# A nanobody against a DUF7674 domain-containing protein

The surface covered by this nanobody was largely helical, mixing leucines, methionine and valine with polar side chains, beside a loop at the target's N-terminus. It belonged to a DUF7674 domain-containing protein, possibly represented here by just one domain.

Target: MLPDAKIPLLIAQQIPALSPGMEQTGPVTQTIRTFTAYTKQLINKGQLQEVKKCFSMAGVLYRNGSTLLKNAIEDVFLYSISPFLEAQQYIKESLPQSLKHLRNQHLKNTLC

Starting nanobody: EVQLVESGGGLVQAGGSLRLSCVASGIGSNLDLMAWYRQPPGNERDWVATIAGTTTMYADSVKGRFTVSRDNAKNTLYLQMNSLEPEDTATYYCWDLWKEIWGQGTLVTVSS

Backbone model:
Amino acid sequence: MLPDAKIPLLIAQQIPALSPGMEQTGPVTQTIRTFTAYTKQLINKGQLQEVKKCFSMAGVLYRNGSTLLKNAIEDVFLYSISPFLEAQQYIKESLPQSLKHLRNQHLKNTLC
Amino acid sequence: EVQLVESGGGLVQAGGSLRLSCVASGIGSNLDLMAWYRQPPGNERDWVATIAGTTTMYADSVKGRFTVSRDNAKNTLYLQMNSLEPEDTATYYCWDLWKEIWGQGTLVTVSS
Repeated sequence: MLPDAKIPLLIAQQIPALSPGMEQTGPVTQTIRTFTAYTKQLINKGQLQEVKKCFSMAGVLYRNGSTLLKNAIEDVFLYSISPFLEAQQYIKESLPQSLKHLRNQHLKNTLC
Repeated sequence: EVQLVESGGGLVQAGGSLRLSCVASGIGSNLDLMAWYRQPPGNERDWVATIAGTTTMYADSVKGRFTVSRDNAKNTLYLQMNSLEPEDTATYYCWDLWKEIWGQGTLVTVSS
């Protein structure tokens, strides 16, 4: 399990454009909100290669994170991204298999 | 196709040291975002350490005793384990977080 305190540094190192937004201290959920907002911005700009990298990073965080981080990926990232996936099929195909599976289970198990 | 092969496991007495190696091979292999995990007998795989570029991260249970490093020229990830305890007994795996690829594992047994 990746330590929550190191997640901002990991993201900033792998996605340097997020470095200014990753200097905050705070709960990992806030880090995921910042990461999600950036990903949505890339989707709106049509920067598909950068979107793929953000989706892959979300997959890494989900598979390797604490329970709190996993919940943040489910409840913040996937929840916020889902309307874009429904509207744009080619973006949906860019999700890693782990996140596609999780989204499908979430839709089956919840009313959201 | 990328393959990961761990080596360096064995039997060591408590207080001893051991260095594990993980050699990556195949087209597209790199060691940019790598981790060590361990699976104690009869338990789930637990995160041990992550290396992301020049940044290293460790589980609290191994901090100060284990050091992860990388030799890009040899395409090899290392885990230096010092001050080993019986609780460190496990099969150790390297993991490529981007490609989602596990090695086959190497068994470390620490005797009291």

All structures and binding effects here came from a prediction model, not from experiments. Numbering ran sequentially along each chain, without an antibody scheme. Each mutant was built on, and compared with, the best design so far: the incumbent.

## M57→I/E100→G

We began with binder M57 in CDR2 and E100 in CDR3, whose contacts were unknown because the starting nanobody had no reliable pose. Predicted binding was weaker. The mutant was just as hard to place, leaving nothing structural to interpret.

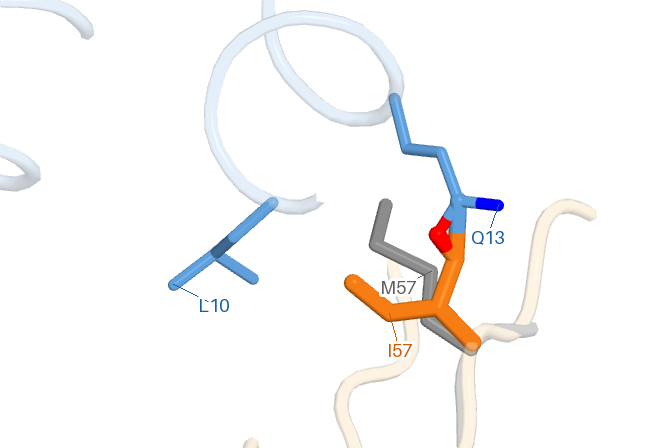
M57→I near target L10 and Q13, with the old binder laid onto the new pose (old side chain gray, new orange, target residues blue). In every panel, a dashed line is a polar contact in that particular model; the description keeps to bonds found in a majority of the models.

## T55→V/L97→I

Binder T55 in CDR2 and L97 in CDR3 likewise had no known partners. Their substitution weakened predicted binding. Again no dependable pose emerged, and the starting design stayed.

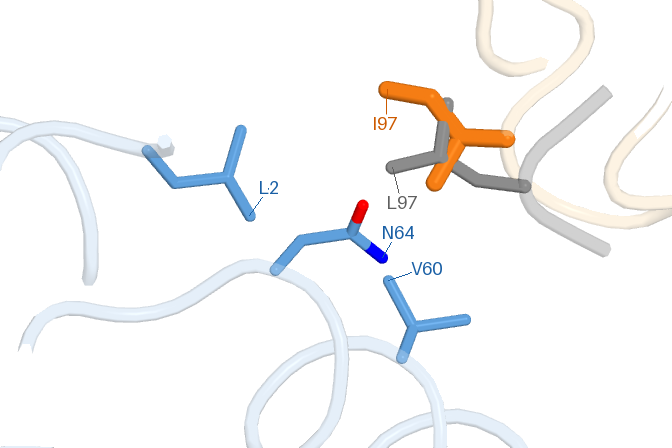
L97→I with target L2, V60 and N64.

## W98→Y/E100→Y

Next, two CDR3 residues of the still unplaced binder became tyrosines. Predicted binding was far stronger, and this mutant became the incumbent.

Now we had a pose. Binder Y98 lay against target Q14, S56, M57 and V60, hydrogen-bonding to Q14 and, through a backbone contact, to R63. Binder Y100 rested on target R63 and N64. Tyrosine's ring and hydroxyl plausibly suited this partly oily, partly polar patch, though neither substitution could take sole credit.

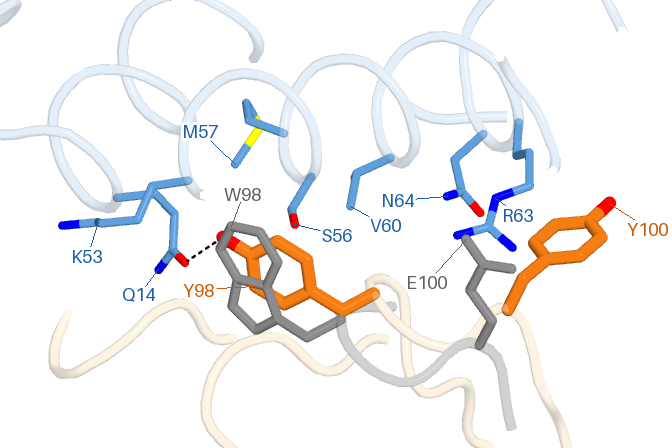
W98→Y/E100→Y with target Q14, S56, M57, V60, R63 and N64.

## M57→V

The binder's M57 had packed against target L9 and L10. With valine there, predicted binding was weaker. V57 reached only L9, and binder L33 and T55 lost their packing on target L10 and Q13, respectively. Valine was probably too short to span the leucines.

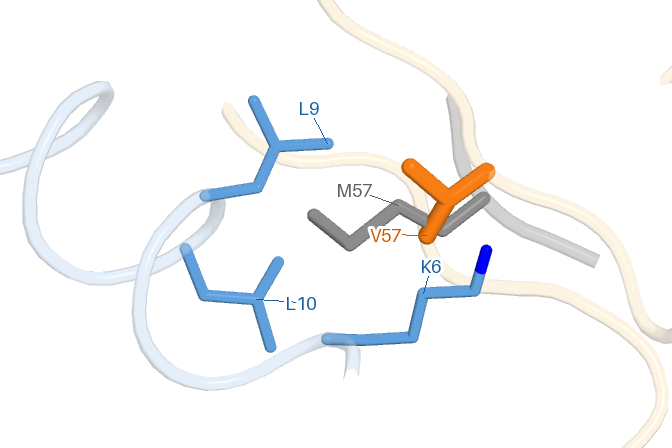
M57→V with target K6, L9 and L10.

## G53→E/T54→V/Y98→H

In CDR2, binder G53 had grazed target Q13 and Q14, and T54 only Q13, while Y98 occupied the patch between target Q14 and V60. The mutant showed weaker predicted binding.

Neither CDR2 replacement held a steady contact, and binder A52 lost its hold on target Q13. H98 hydrogen-bonded to target S56 and packed only on V60, suggesting that the smaller ring underfilled the site.

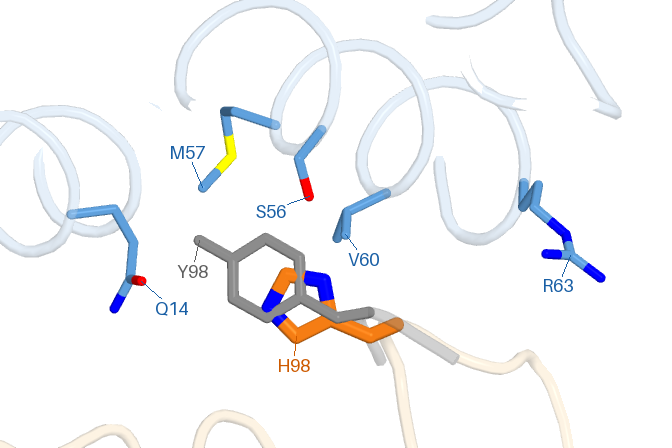
Y98→H with target Q14, S56, M57, V60 and R63.

## T55→A/Y98→F

Here two binder hydroxyls were removed: T55 had hydrogen-bonded to target Q13 and packed on L9 and Q13, and Y98 had hydrogen-bonded to Q14. Predicted binding became much weaker.

Both bonds vanished. A55 still touched target Q13, but F98 kept only its V60 packing and the backbone bond to R63. Either hydroxyl may have mattered.

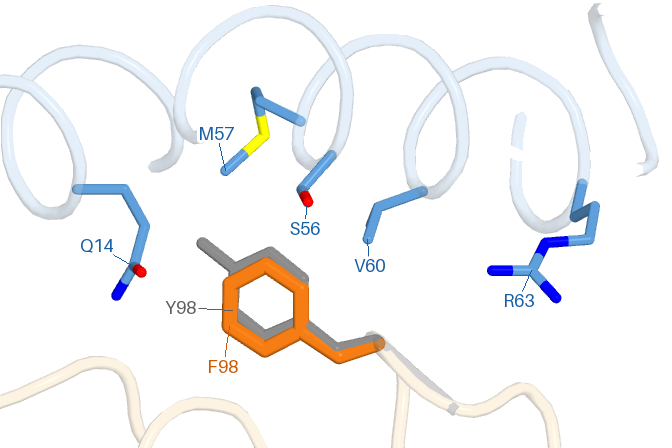
Y98→F with target Q14, S56, M57, V60 and R63.

## L33→Y/A52→G/L97→T

Binder L33, in CDR1, had packed on target L10 and V60, and L97 on L2 and N64. Binder A52 had leaned on target Q13, with a backbone hydrogen bond. Predicted binding was far weaker, and the pose became uncertain. Crowding at binder position 33 or lost hydrophobic bulk at 97 were possible causes.

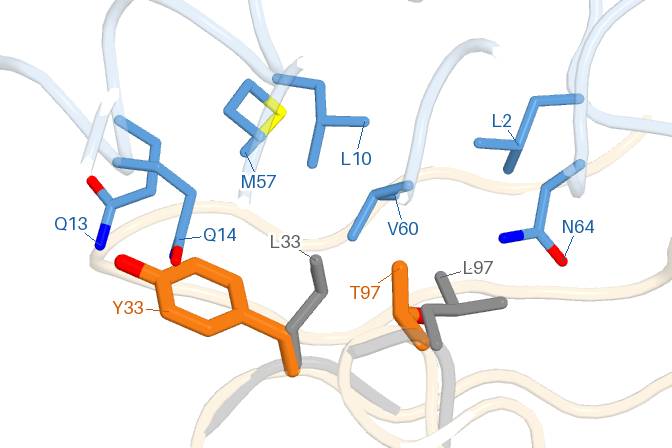
L33→Y and L97→T, laid onto the earlier design's pose, with target L2, L10, V60 and N64.

## L33→I/Y58→Q/Y100→E

Binder L33 had bridged target L10 and V60, Y58 in CDR2 had brushed K6, and Y100 had covered R63 and N64. Replacing them left predicted binding much weaker. Without a trustworthy pose, we could not separate leucine's shape from the missing rings.

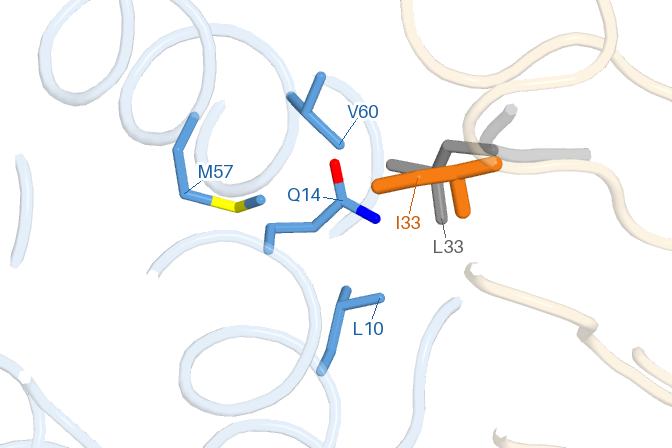
L33→I with target L10, Q14, M57 and V60.

## T50→I

Binder T50, in CDR2, had only skimmed target L2. Isoleucine gave stronger predicted binding and was carried forward.

I50 packed against that leucine, and the binder's M57 gained contact with target K6. A larger, nonpolar side chain likely made a better partner for the hydrophobic residue in this N-terminal loop.

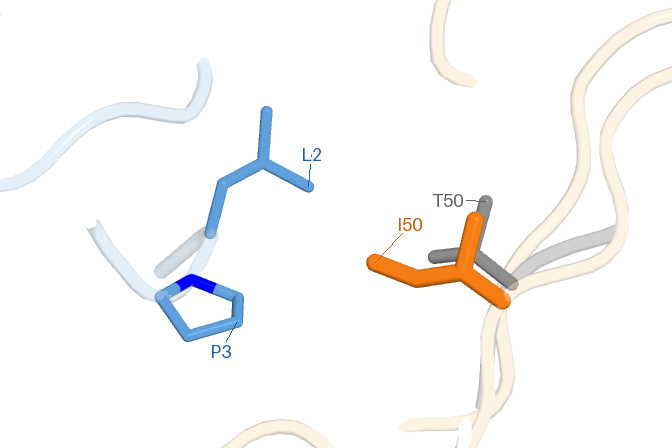
T50→I with target L2 and P3.

## Y58→N/W95→A

Binder Y58 had lightly touched target K6, while W95 in CDR3 had hydrogen-bonded to N64. The pair of substitutions weakened predicted binding. Neither replacement held a steady contact, and binder T55 lost its bond to target Q13. Alanine's side chain could not hydrogen-bond to N64, which may have contributed.

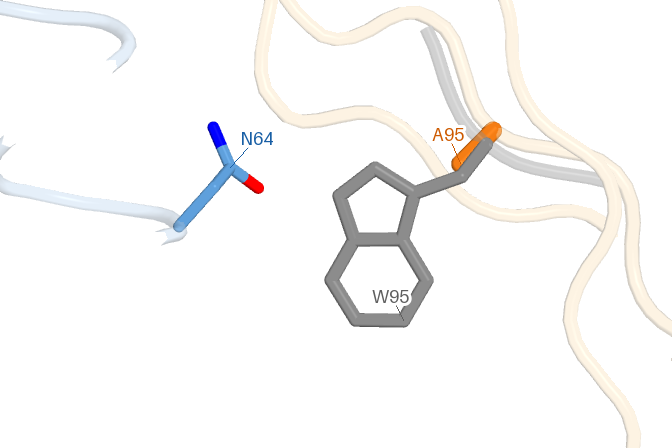
W95→A with target N64.

## G53→Q/Y58→H/Y98→W

Binder G53 and Y58 had made glancing contact with target Q14 and K6, respectively, whereas Y98 had both packed on and bonded to Q14. Predicted binding turned out far weaker.

Q53 remained marginal and H58 disengaged. W98 packed on target S56, M57 and V60 but missed Q14, while binder T55 and W95 lost their hydrogen bonds. The larger ring may have shifted the fit.

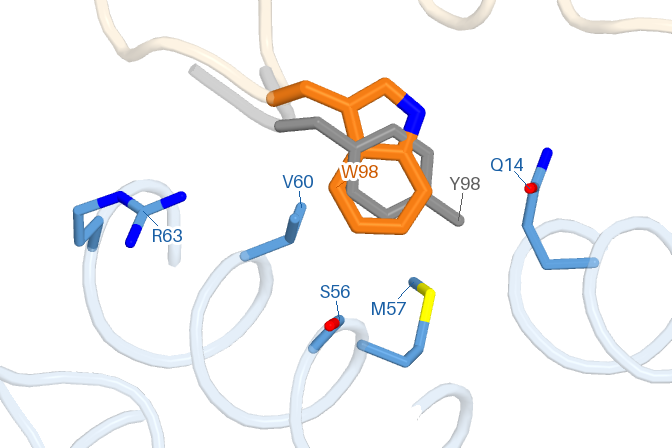
Y98→W with target Q14, S56, M57, V60 and R63.

## T55→E/L97→M

Binder T55 had hydrogen-bonded to target Q13, and L97 had packed on L2 and N64, with a backbone bond to the latter. This mutant's predicted binding was much weaker. It had no reliable pose, so the contacts could not tell us why.

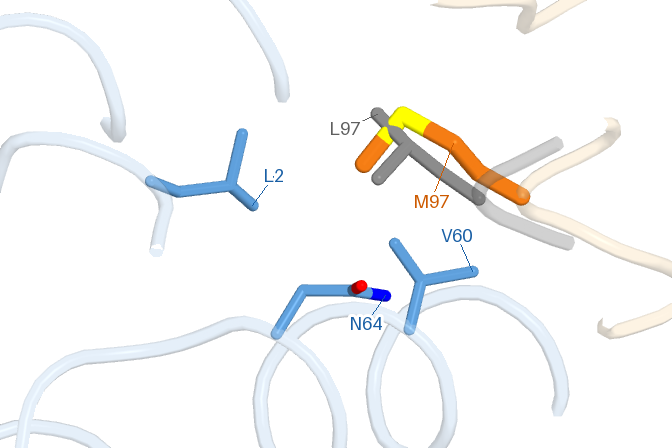
L97→M with target L2, V60 and N64.

## Y100→D

Binder Y100 had lain across target R63 and N64. With aspartate in its place, predicted binding was weaker.

D100 formed a salt bridge with target R63 but left N64. Binder L97 gained contacts, while Y37, I50 and W95 lost theirs with target M1, L2 and N64, respectively. An exposed charge pair, competing with water, apparently could not replace the ring's broad packing.

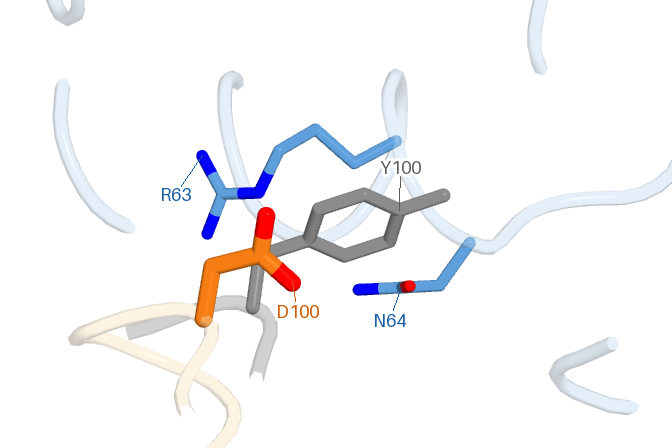
Y100→D with target R63 and N64.

## D32→V/I50→Q

Binder D32, in CDR1, had just reached target Q14, and I50 had packed on L2. Far weaker predicted binding followed, and the pose was no longer dependable. Polar glutamine beside the target's leucine was a plausible cause, though losing the aspartate might also have mattered.

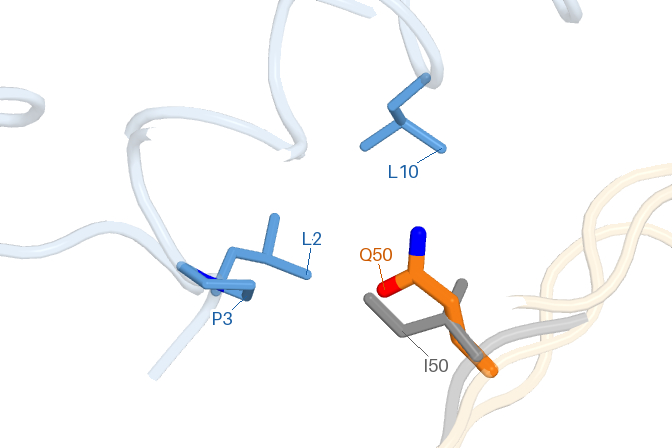
I50→Q, laid onto the earlier design's pose, with target L2, P3 and L10.

## M57→I/Y98→W/Y100→D

The binder's M57 had covered target K6, L9 and L10, while its two tyrosines had spanned target Q14 to N64. Predicted binding was much weaker.

I57 missed target L10, and D100 kept only a salt bridge to R63. W98 hydrogen-bonded to target Q14 and reached K53, but left V60, as did binder L33. Preserving the Q14 bond was apparently not enough.

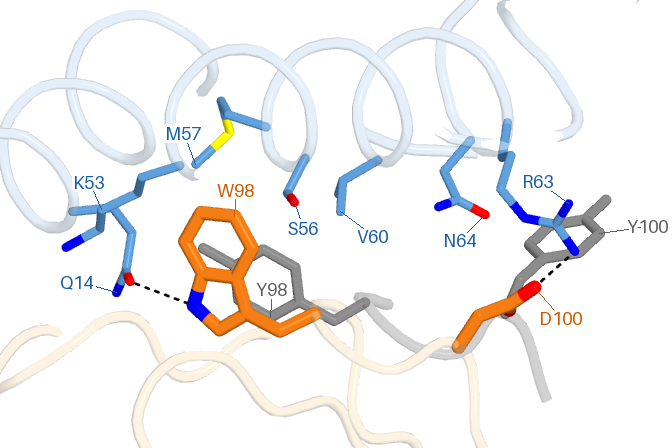
Y98→W and Y100→D with target Q14, K53, V60, R63 and N64.

## Y98→W/Y100→E

Binder Y98 had bonded to target Q14, and Y100 had packed on R63 and N64. Restoring the starting residues made predicted binding far weaker.

W98 kept its packing but not its hydrogen bonds, and E100 paired with target R63 but left N64. Binder L97 also lost target N64, and binder K63 came near the like-charged target K6. Once more, a salt bridge seemed a poor exchange.

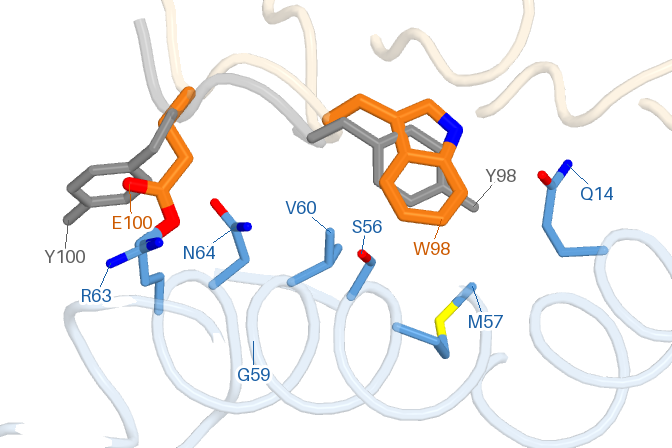
Y98→W/Y100→E with target Q14, S56, M57, V60, R63 and N64.

## M57→W/W95→H/K99→E

The binder's M57 had packed on target K6, L9 and L10, W95 had bonded to N64, and K99 in CDR3 had grazed R63. Predicted binding grew stronger, making this mutant the incumbent.

W57 and H95 preserved those contacts, and E99 remained peripheral. Binder D32 gained a hydrogen bond to target Q14, and L97 gained packing on V60, although binder Y37, W47 and T55 lost contacts. Broader coverage by tryptophan, or removing a positive charge near target R63, might have helped, but neither was tested alone.

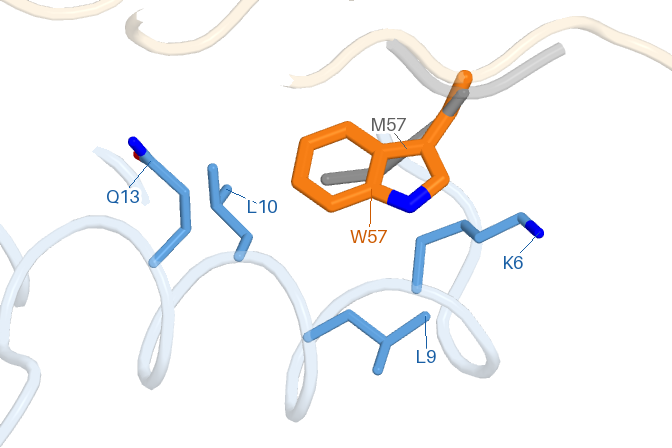
M57→W with target K6, L9, L10 and Q13.

## The resulting design

That mutant was the best overall, carrying T50→I/M57→W/W95→H/W98→Y/K99→E/E100→Y. Its predicted binding was far stronger than the start's, with moderate confidence in the interface.

Final nanobody: EVQLVESGGGLVQAGGSLRLSCVASGIGSNLDLMAWYRQPPGNERDWVAIIAGTTTWYADSVKGRFTVSRDNAKNTLYLQMNSLEPEDTATYYCHDLYEYIWGQGTLVTVSS

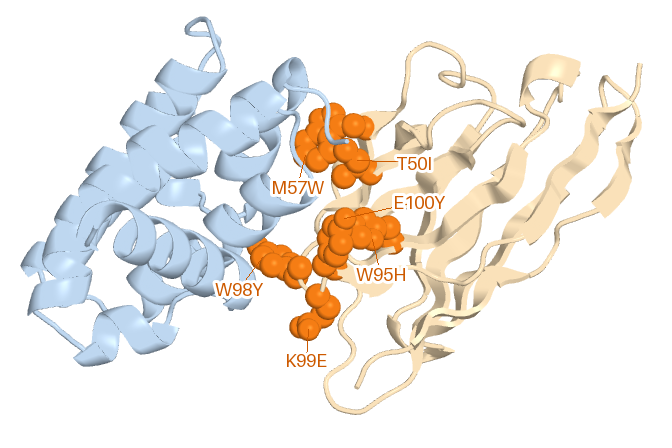
The whole final complex, target pale blue and binder pale orange, with side chains that differ from the start as orange spheres.

So what did this target want? The predictions favored tyrosine at binder position 98, bonding to target Q14 and packing on S56, M57 and V60, and another at 100, covering R63 and N64. They favored nonpolar isoleucine at binder position 50 against target L2, and a large hydrophobic side chain at 57, methionine or tryptophan, across K6, L9 and L10.

The best design also kept binder L33 and L97 against target V60, with hydrogen bonds from binder D32, A52 and H95 to target Q14, Q13 and N64, respectively. These positions were never varied alone.

The predictions disfavored short, branched side chains at binder position 57, acids at 100 despite their salt bridges, and every combination that replaced Y98. Broad packing supported by neutral hydrogen bonds appeared to suit this surface best.